# An antibody Fv against a Psychroflexus SPOR domain-containing protein

Target sequence: MMLKKLFILSFLILFSTLSGWAQKLSAGELNTIDKLIAVKHDLESNNELKTTYKLQIFSGSLEEAEENQQKLESLQLELTSKIIYQTPNYKVWVGSFRNRIQADRAYQKIKSEYPNTLIIRPGK

Starting Fv: VH: EVKLVESGGGLVQPGGSLRLACATSGFTFSRFMMSWVRQPPGKALEWLGFILPSRFDDTTEYSASVKGRFTISRDNSQSSLYLQMNTLRAEDSATYYCAREKMSLPQIFAYWGQGTLVTVSA VL: DIVMTQSPSSLAVSAGEKVTMNCKSSQSLLDDDDGKIYLAWYQQKPGQSPKLLIYWASTRLSGVPDRFTGSGSGTDFALTISSVQAEDLAVYYCKQDLDLTTFGGGTKLEIK

The two are predicted to dock like this:
Amino acid sequence: MMLKKLFILSFLILFSTLSGWAQKLSAGELNTIDKLIAVKHDLESNNELKTTYKLQIFSGSLEEAEENQQKLESLQLELTSKIIYQTPNYKVWVGSFRNRIQADRAYQKIKSEYPNTLIIRPGK
Amino acid sequence: EVKLVESGGGLVQPGGSLRLACATSGFTFSRFMMSWVRQPPGKALEWLGFILPSRFDDTTEYSASVKGRFTISRDNSQSSLYLQMNTLRAEDSATYYCAREKMSLPQIFAYWGQGTLVTVSA
Amino acid sequence: DIVMTQSPSSLAVSAGEKVTMNCKSSQSLLDDDDGKIYLAWYQQKPGQSPKLLIYWASTRLSGVPDRFTGSGSGTDFALTISSVQAEDLAVYYCKQDLDLTTFGGGTKLEIK
Repeated sequence: MMLKKLFILSFLILFSTLSGWAQKLSAGELNTIDKLIAVKHDLESNNELKTTYKLQIFSGSLEEAEENQQKLESLQLELTSKIIYQTPNYKVWVGSFRNRIQADRAYQKIKSEYPNTLIIRPGK
Repeated sequence: EVKLVESGGGLVQPGGSLRLACATSGFTFSRFMMSWVRQPPGKALEWLGFILPSRFDDTTEYSASVKGRFTISRDNSQSSLYLQMNTLRAEDSATYYCAREKMSLPQIFAYWGQGTLVTVSA
Repeated sequence: DIVMTQSPSSLAVSAGEKVTMNCKSSQSLLDDDDGKIYLAWYQQKPGQSPKLLIYWASTRLSGVPDRFTGSGSGTDFALTISSVQAEDLAVYYCKQDLDLTTFGGGTKLEIK
């Protein structure tokens, strides 16, 4: 079992002096490194979701949010969406795009149906 | 017809616990945000917290005055809202209302129960 | 937290008079996403549960008499009753919903 190593390696460097770089790691230390790397990968995935671009196509009541989500699904554009609550409104967020260009391309696909879409980057 | 009926109020000693219920009918209970609001005798209304529709995993939020002591929950099979009140204090004495949002307007309380009285005294 | 301040705390008027009661929030209640102002007015008659009158600062709930008018924007709001009737004896509360929910302290209206 191999740990995903970025956090573990950074963490191990933090606990040992830099003069100890050449230290050999035991099997237990390598296993710990793999676990910390897996945790870092999960955290990076969560951060990427929080810092990615999304299309906000609706803000309002839950019933209207559901209607707008169903309408998006009927377009068969293979865009995922979710309904979230941010007081005072339920919002429909579409996709998860790594950069603005990808978000702009997705917006072009839906802009005739959702001309007032906001391109947002939650958590930034 | 939307109906909300609170129950479970009564006299309780300081430091005690009490569980209020709000029985509902006339709407699909699991689809609505529900709130608890209280009113001490002769005083202003105070919002206590809400519980989101069940699709949001019954997520709750609380006012600072009760956070950590009160817990809102729901039972969709009985169409009932609950308020568990722990570590009660004299200032918790009030009439307690449940409220449902207006369908198109979250947190706009168009439907209220009649209230249930809680008295906390030694 | 958004603080809601109502004034006056009480007032008494004769039937047929016009009254205005005020509500001030510690910050704007406009939601930039939907352009709505999250301010509501409730009426509570003696011994009764609260009753919604106005939402979105100025939108009257269906069935509420025309004499009730909500106005204001930003942080300053008012409820006006153009010709007070005996049945309007109540405490009136404003409520914000932009950041969770907060009620004002209430304005008690009495009829002379």

The site on this SPOR domain-containing protein runs from helical Leu62 and Glu66, across strand residues Ile83, Ile84 and Tyr85, to a turn around Pro88 that leads into Tyr90 and Lys91. VH initially covers the helix and the tyrosines, while VL meets the turn.

Binder residues are marked VH or VL and numbered sequentially along each chain. Every structure and binding outcome described here is a computational prediction, with no measurement behind it. Each variant is compared with the parent sequence, the best design up to that point.

## The helix and the Lys91 edge

The first variant combines VH Arg55His and VH Pro106Leu. Arg55 forms a salt bridge with target Glu66 and lies against Ile83, while Pro106 rests on target Tyr85 and Tyr90. The variant is a drop, predicted to bind far worse. It yields no reliable pose. Histidine is shorter than arginine and mostly neutral, and leucine lacks proline's backbone constraint, so either could be responsible.

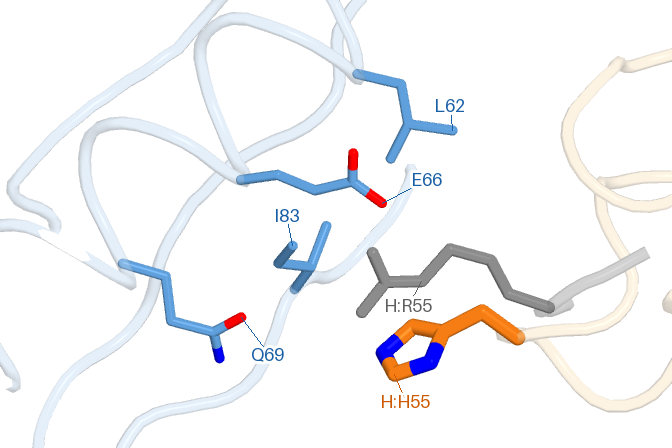
VH Arg55His near target Leu62, Glu66, Gln69 and Ile83, with the old side chain gray, the new one orange and target residues blue. These views use one predicted model apiece and draw its polar contacts as dashes; only those that persist from model to model count as bonds in the text.

Next come VL Asp33Glu, Asp97His and Leu100Ile. Asp33 pairs with target Lys91, Asp97 grazes target Thr87 and Pro88, and Leu100 just reaches Thr87. This binder is predicted to outbind the parent sequence, and all three changes carry forward. Glu33 keeps the salt bridge, adds a hydrogen bond to target Gln56 and leans on Leu118. His97 remains a light contact, Ile100 has no steady partner, and VL Asp31 loses its hold on target Pro88 and Asn89. Glutamate's extra reach is a plausible source of the gain, though it is not tested alone.

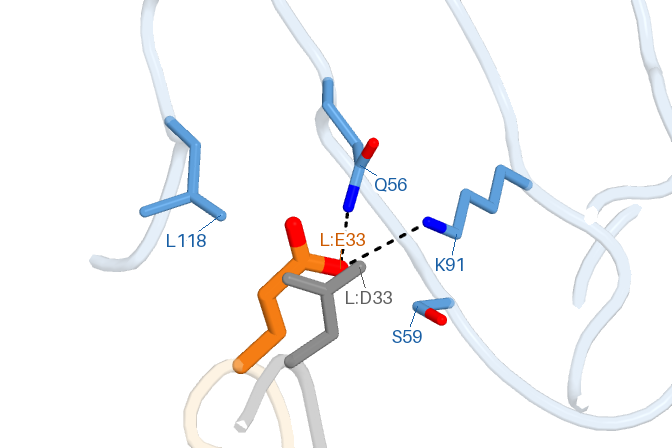
VL Asp33Glu with target Gln56, Ser59, Lys91 and Leu118.

## The hydrophobic strand and its surroundings

Four VH changes follow: Ser54Glu, Phe56Leu, Met103Ser and Ser104Gly. Ser54 has no steady contact, and Phe56 covers target Leu62, Ile83, Ile84 and Tyr90. Met103 brushes target Ser61 and Glu63, while Ser104 lies against Leu62 and shares a backbone hydrogen bond with it. Set against the parent sequence, the variant's predicted binding is superior, and all four are kept.

Leu56 retains the strand contacts but leaves Leu62. Glu54 and Ser103 make no steady contact, Gly104 only skims target Ser61, and VL Leu98 eases off target Pro88. However, VH Arg55 now lies along target Glu66 and hydrogen-bonds to Gln69. The smaller side chains may let CDR-H2 settle more favorably against the helix.

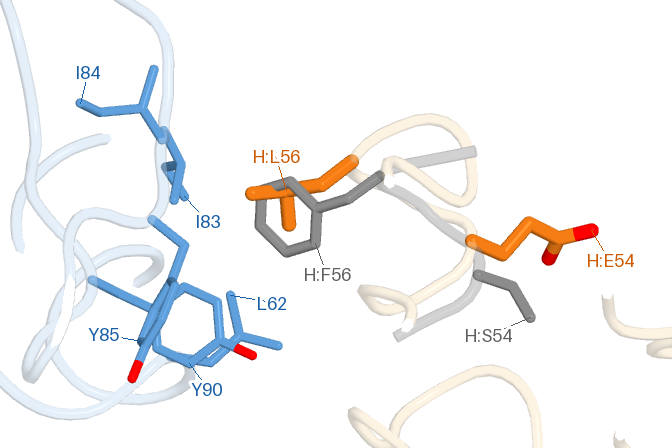
VH Phe56Leu and Ser54Glu with target Leu62, Ile83, Ile84, Tyr85 and Tyr90.

The next variant carries VH Arg31Leu, Leu56Lys and Pro106Ile with VL Leu98Phe. Arg31 bridges to target Glu66, Leu56 and Pro106 occupy the hydrophobic patch around target Tyr90, and Leu98 sits at the fringe of the turn. Compared with the parent sequence, it shows a large loss of predicted affinity. No dependable complex emerges. Removing a salt bridge while putting a charge on nonpolar surface could explain this, but the changes cannot be separated.

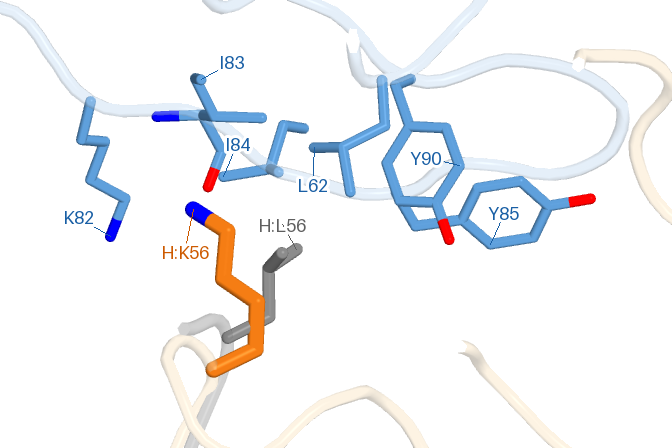
VH Leu56Lys, laid onto the earlier design's pose, with target Leu62, Lys82, Ile83, Ile84, Tyr85 and Tyr90.

Another set is VH Met33Thr, Phe50Leu and Leu56Tyr with VL Asp34Gln. Met33 and Phe50 press on target Tyr85, Leu56 lies on the neighboring isoleucines and Tyr90, and Asp34 hydrogen-bonds to target Asn89. Grafting these onto the parent sequence greatly loosens its predicted grip. The pose is too uncertain to read. Shrinking two residues around Tyr85 probably leaves its ring poorly covered.

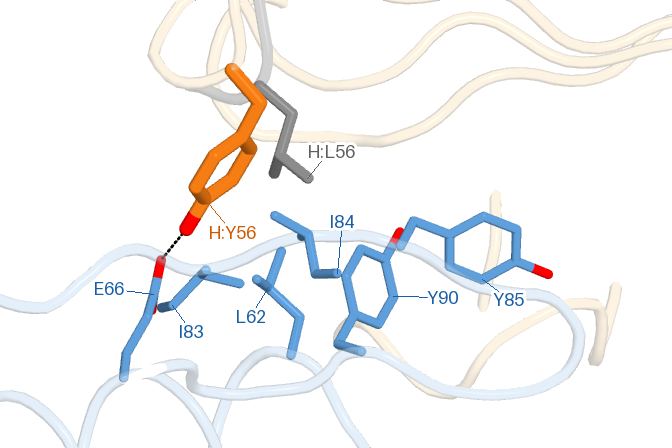
VH Leu56Tyr with target Leu62, Glu66, Ile83, Ile84, Tyr85 and Tyr90.

VH Leu56Tyr appears again, now with VH Gln107Leu. Leu56 has the same hydrophobic contacts, and Gln107 hydrogen-bonds to target Tyr85 and Thr87. This variant is a drop, with far weaker predicted binding. Again the model cannot place it convincingly. Leucine cannot replace the glutamine's side-chain hydrogen bonding. Since phenylalanine fits at VH 56 in the starting design, any trouble from tyrosine more likely comes from its hydroxyl than its ring.

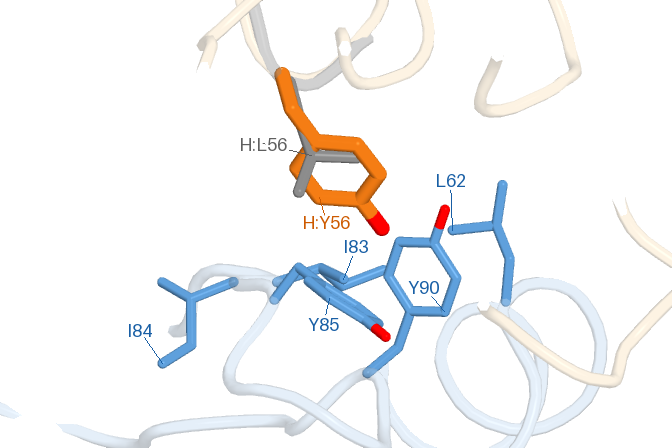
VH Leu56Tyr, laid onto the earlier design's pose, with target Leu62, Ile83, Ile84, Tyr85 and Tyr90.

## CDR-H3 and CDR-L1 beside the interface

VH Ile108Asn and VL Leu30Ile change residues that have no steady contact with the target. The resulting binder is predicted to outperform the parent sequence, and both changes carry forward. Neither new residue engages the target, so contacts do not explain the gain. An indirect effect on loop shape is possible.

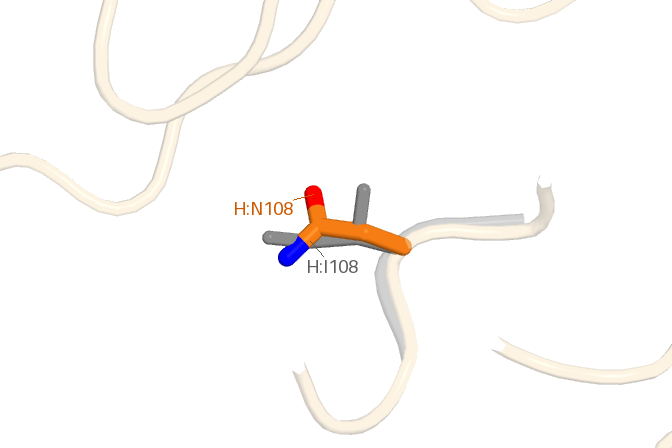
VH Ile108Asn, with no target residue close enough to be drawn.

## Glu66 and the Pro88 turn

VH Arg55Lys and Gly104Asp are combined with VL Tyr38Phe. Arg55 engages target Glu66, Gln69 and Ile83, and Gly104 skims target Ser61. Tyr38 rests on target Pro88 and hydrogen-bonds to Asn89. Against the parent sequence, modelled binding is inferior.

Lys55 keeps the packing but loses the salt bridge and hydrogen bond, while Asp104 gains nothing. Phe38 still covers Pro88 but has no hydroxyl for Asn89. The hydrogen bonds from VH Gln107 to target Thr87 and from VL Asp34 to Asn89 also disappear. The cost seems to lie in polar contacts, since the packing largely survives.

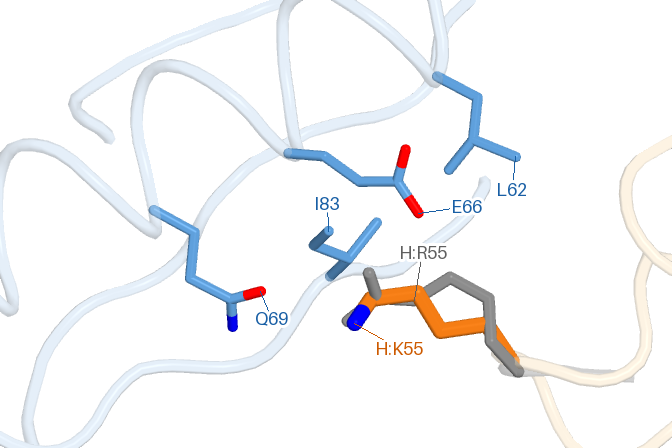
VH Arg55Lys with target Leu62, Glu66, Gln69 and Ile83.

The next changes are VH Leu52Tyr, VL Tyr38Glu and VL Leu98Met. Leu52 flanks target Tyr85, Tyr38 holds target Pro88 and Asn89, and Leu98 grazes Thr87 and Pro88. The binder shows a steep fall in predicted affinity relative to the parent sequence. It has no trustworthy pose. Glutamate offers no ring for the proline to rest on, and the larger Tyr52 may crowd Tyr85.

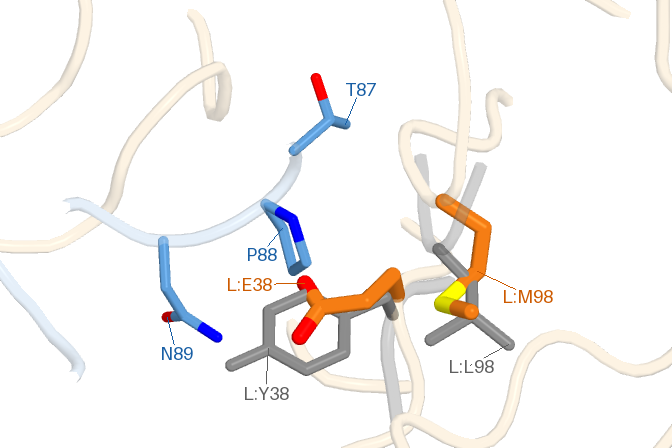
VL Tyr38Glu and Leu98Met with target Thr87, Pro88 and Asn89.

VH Phe50Trp and VL Tyr38Arg alter the residues lying against target Tyr85 and the Pro88–Asn89 turn, respectively. Grafting them onto the parent sequence sharply loosens its modelled grip. Yet both new residues keep their predecessors' contacts. VL Asp31 regains Pro88 and Asn89, while VL Asp34 loses its bond to Asn89 and VL His97 loses the packing it has by now made on Pro88. This reshuffling does not account well for so large a loss.

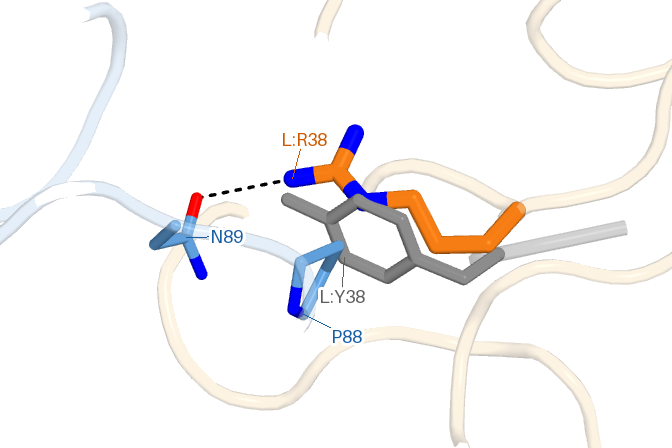
VL Tyr38Arg with target Pro88 and Asn89.

## CDR-H2 and CDR-L1 across the site

The next variant has VH Arg31Met, VH Leu56Met and VL Asp31Ile. Arg31 pairs with target Glu66, Leu56 now touches target Tyr85 as well as Ile83, Ile84 and Tyr90, and Asp31 lies loosely by the turn. It is a drop, expected to bind worse.

Met31 has no steady contact and Met56 misses Tyr85, although Ile31 settles on target Pro88. VH Pro53 leaves target Tyr90, and VL Glu33 loses its bonds to target Gln56 and Lys91. The added nonpolar contact apparently cannot make up for losses at both ends of the site.

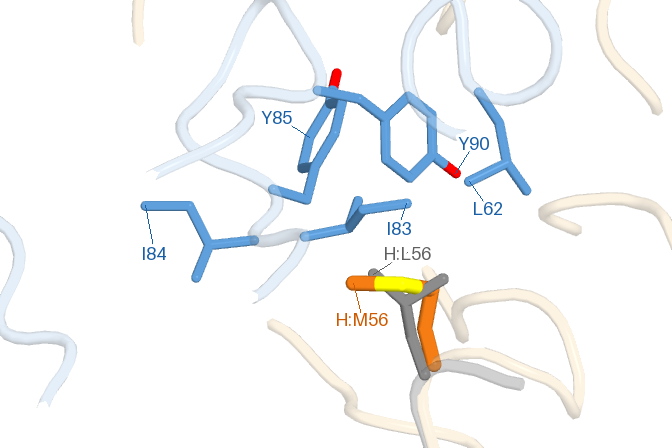
VH Leu56Met, with the old binder laid onto the new pose, beside target Leu62, Ile83, Ile84, Tyr85 and Tyr90.

VH Arg55Lys returns, paired with VL Asp31Asn. Arg55 holds target Glu66, Gln69 and Ile83, while Asp31 only brushes target Pro88 and Asn89. The binder roughly matches the parent sequence in predicted binding, and the parent stays. Lys55 keeps the packing and, this time, the salt bridge, losing only the Gln69 hydrogen bond. Asn31 remains peripheral. This suggests that positive charge and reach matter more at VH 55 than arginine itself, and that the earlier lysine variant suffered from its accompanying changes.

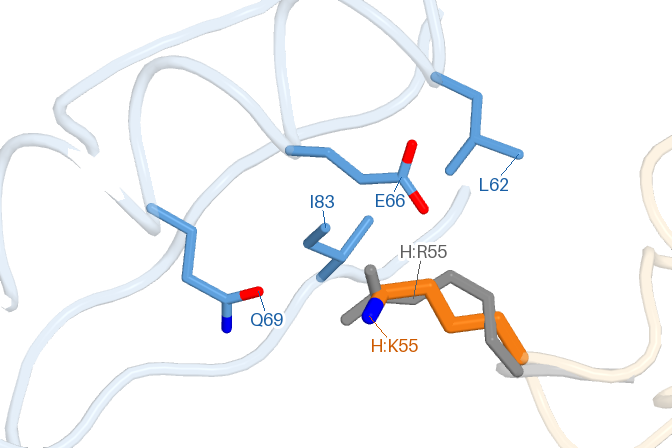
VH Arg55Lys with target Leu62, Glu66, Gln69 and Ile83.

VH Pro53Asn and Leu56Arg come next, with VL Asp31Ser. Pro53 sits against target Leu62 and Tyr90, Leu56 fills the adjoining patch, and Asp31 skirts the turn. Beside the parent sequence, computed binding is far inferior.

Asn53 scarcely reaches its former partners, Arg56 keeps only target Ile83, and Ser31 loses contact. VH Arg55 gives up its packing and its bond to target Gln69, though VL Glu33 adds a hydrogen bond to target Ser59. Polar side chains probably lift CDR-H2 away from a nonpolar surface.

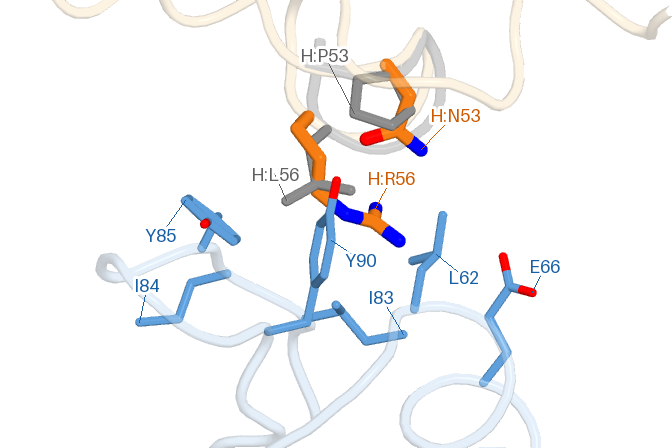
VH Leu56Arg and Pro53Asn with target Leu62, Glu66, Ile83, Ile84, Tyr85 and Tyr90.

VH Pro53Val is then joined by VL Asp31Met, Glu33His and His97Gln. Pro53 spans target Leu62 and Tyr90, and Glu33 engages target Gln56, Lys91 and Leu118. His97 rests on target Pro88, which Asp31 only grazes. The binder shows a loss of predicted affinity compared with the parent sequence.

Val53 keeps only Leu62, and His33 merely brushes target Ser59 and Leu118. Met31 covers Pro88 as Gln97 draws back, and VL Asp34 loses its bond to target Asn89. Removing the acid opposite Lys91 is a likely contributor.

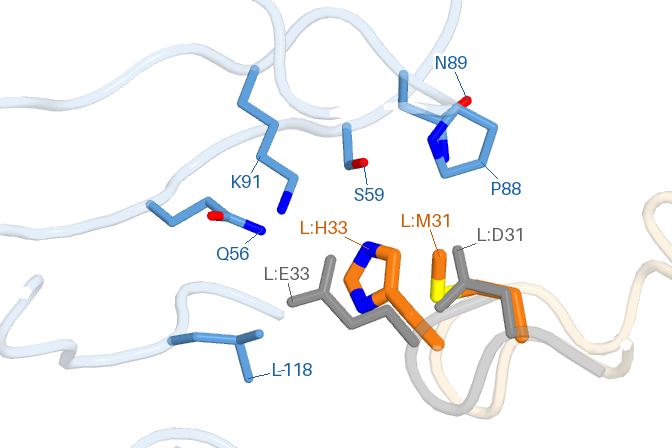
VL Glu33His and Asp31Met with target Gln56, Ser59, Pro88, Asn89, Lys91 and Leu118.

## The VH loops over the tyrosines and helix

VH Leu52Lys, Pro53Arg and Gly104Tyr replace residues that touch target Tyr85, Leu62 with Tyr90, and, lightly, Ser61, respectively. Grafting them onto the parent sequence is predicted to weaken its grip severely. No credible pose results. Long cations probably suit this hydrophobic patch poorly, and tyrosine may be too bulky for the glycine's place.

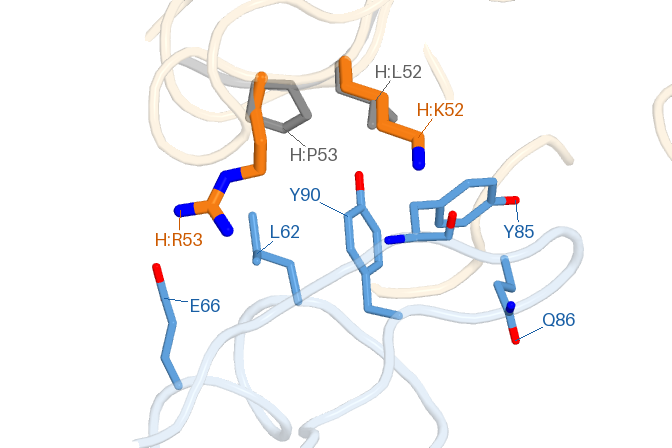
VH Pro53Arg and Leu52Lys, laid onto the earlier design's pose, with target Leu62, Glu66, Tyr85, Gln86 and Tyr90.

VH Arg31Phe and Arg55Tyr replace the arginines that bridge to target Glu66, with Arg55 also contacting Gln69 and Ile83. The variant is a drop, predicted to bind far worse. Its placement is unresolved, but neither aromatic residue can balance the glutamate's charge, which is the likeliest cause.

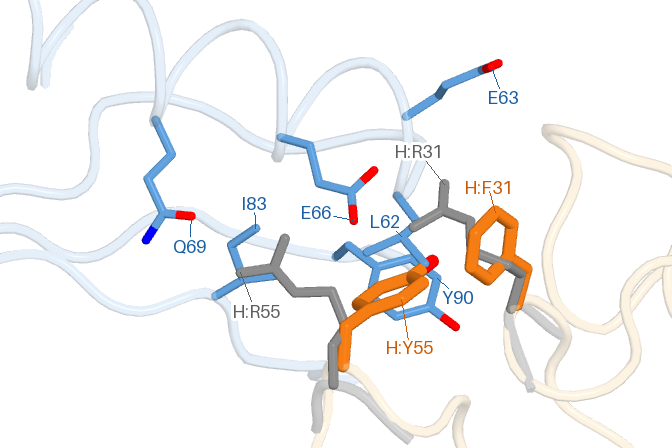
VH Arg55Tyr and Arg31Phe, laid onto the earlier design's pose, with target Leu62, Glu63, Glu66, Gln69, Ile83 and Tyr90.

## The resulting interface

The best design overall is the variant that adds VH Ile108Asn and VL Leu30Ile. It inherits VH Ser54Glu, Phe56Leu, Met103Ser and Ser104Gly, along with VL Asp33Glu, Asp97His and Leu100Ile. It is predicted to bind far better than the starting Fv, with a confidently modelled interface.

Final Fv: VH: EVKLVESGGGLVQPGGSLRLACATSGFTFSRFMMSWVRQPPGKALEWLGFILPERLDDTTEYSASVKGRFTISRDNSQSSLYLQMNTLRAEDSATYYCAREKSGLPQNFAYWGQGTLVTVSA VL: DIVMTQSPSSLAVSAGEKVTMNCKSSQSLIDDEDGKIYLAWYQQKPGQSPKLLIYWASTRLSGVPDRFTGSGSGTDFALTISSVQAEDLAVYYCKQHLDITTFGGGTKLEIK

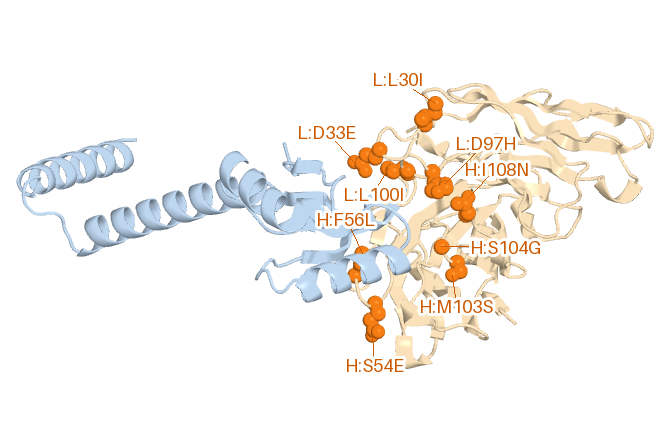
The whole final complex, with the target pale blue, the binder pale orange and side chains that differ from the start as orange spheres.

The predictions favor a hydrophobic center with complementary charges at each end, although no change is tested alone. In the center, VH Met33, Phe50, Leu52 and Pro106 surround target Tyr85, while VH Pro53 and Leu56 cover target Leu62, Ile83, Ile84 and Tyr90. These positions appear to need closely fitting nonpolar side chains.

At the helix, target Glu66 favors long cations: arginine at VH 31, and arginine or lysine at VH 55. At the other end, target Lys91 favors an acid at VL 33, where glutamate also reaches target Gln56 and Leu118. The turn suits ring packing on target Pro88 from VL Tyr38 and His97, with hydrogen bonds from VL Tyr38 and Asp34 to target Asn89 and from VH Gln107 to target Tyr85 and Thr87.

The predictions argue against charged or polar replacements at VH 52, 53 and 56, against losing either VH proline or VL Tyr38, and against trading the salt bridges for extra hydrophobic contact.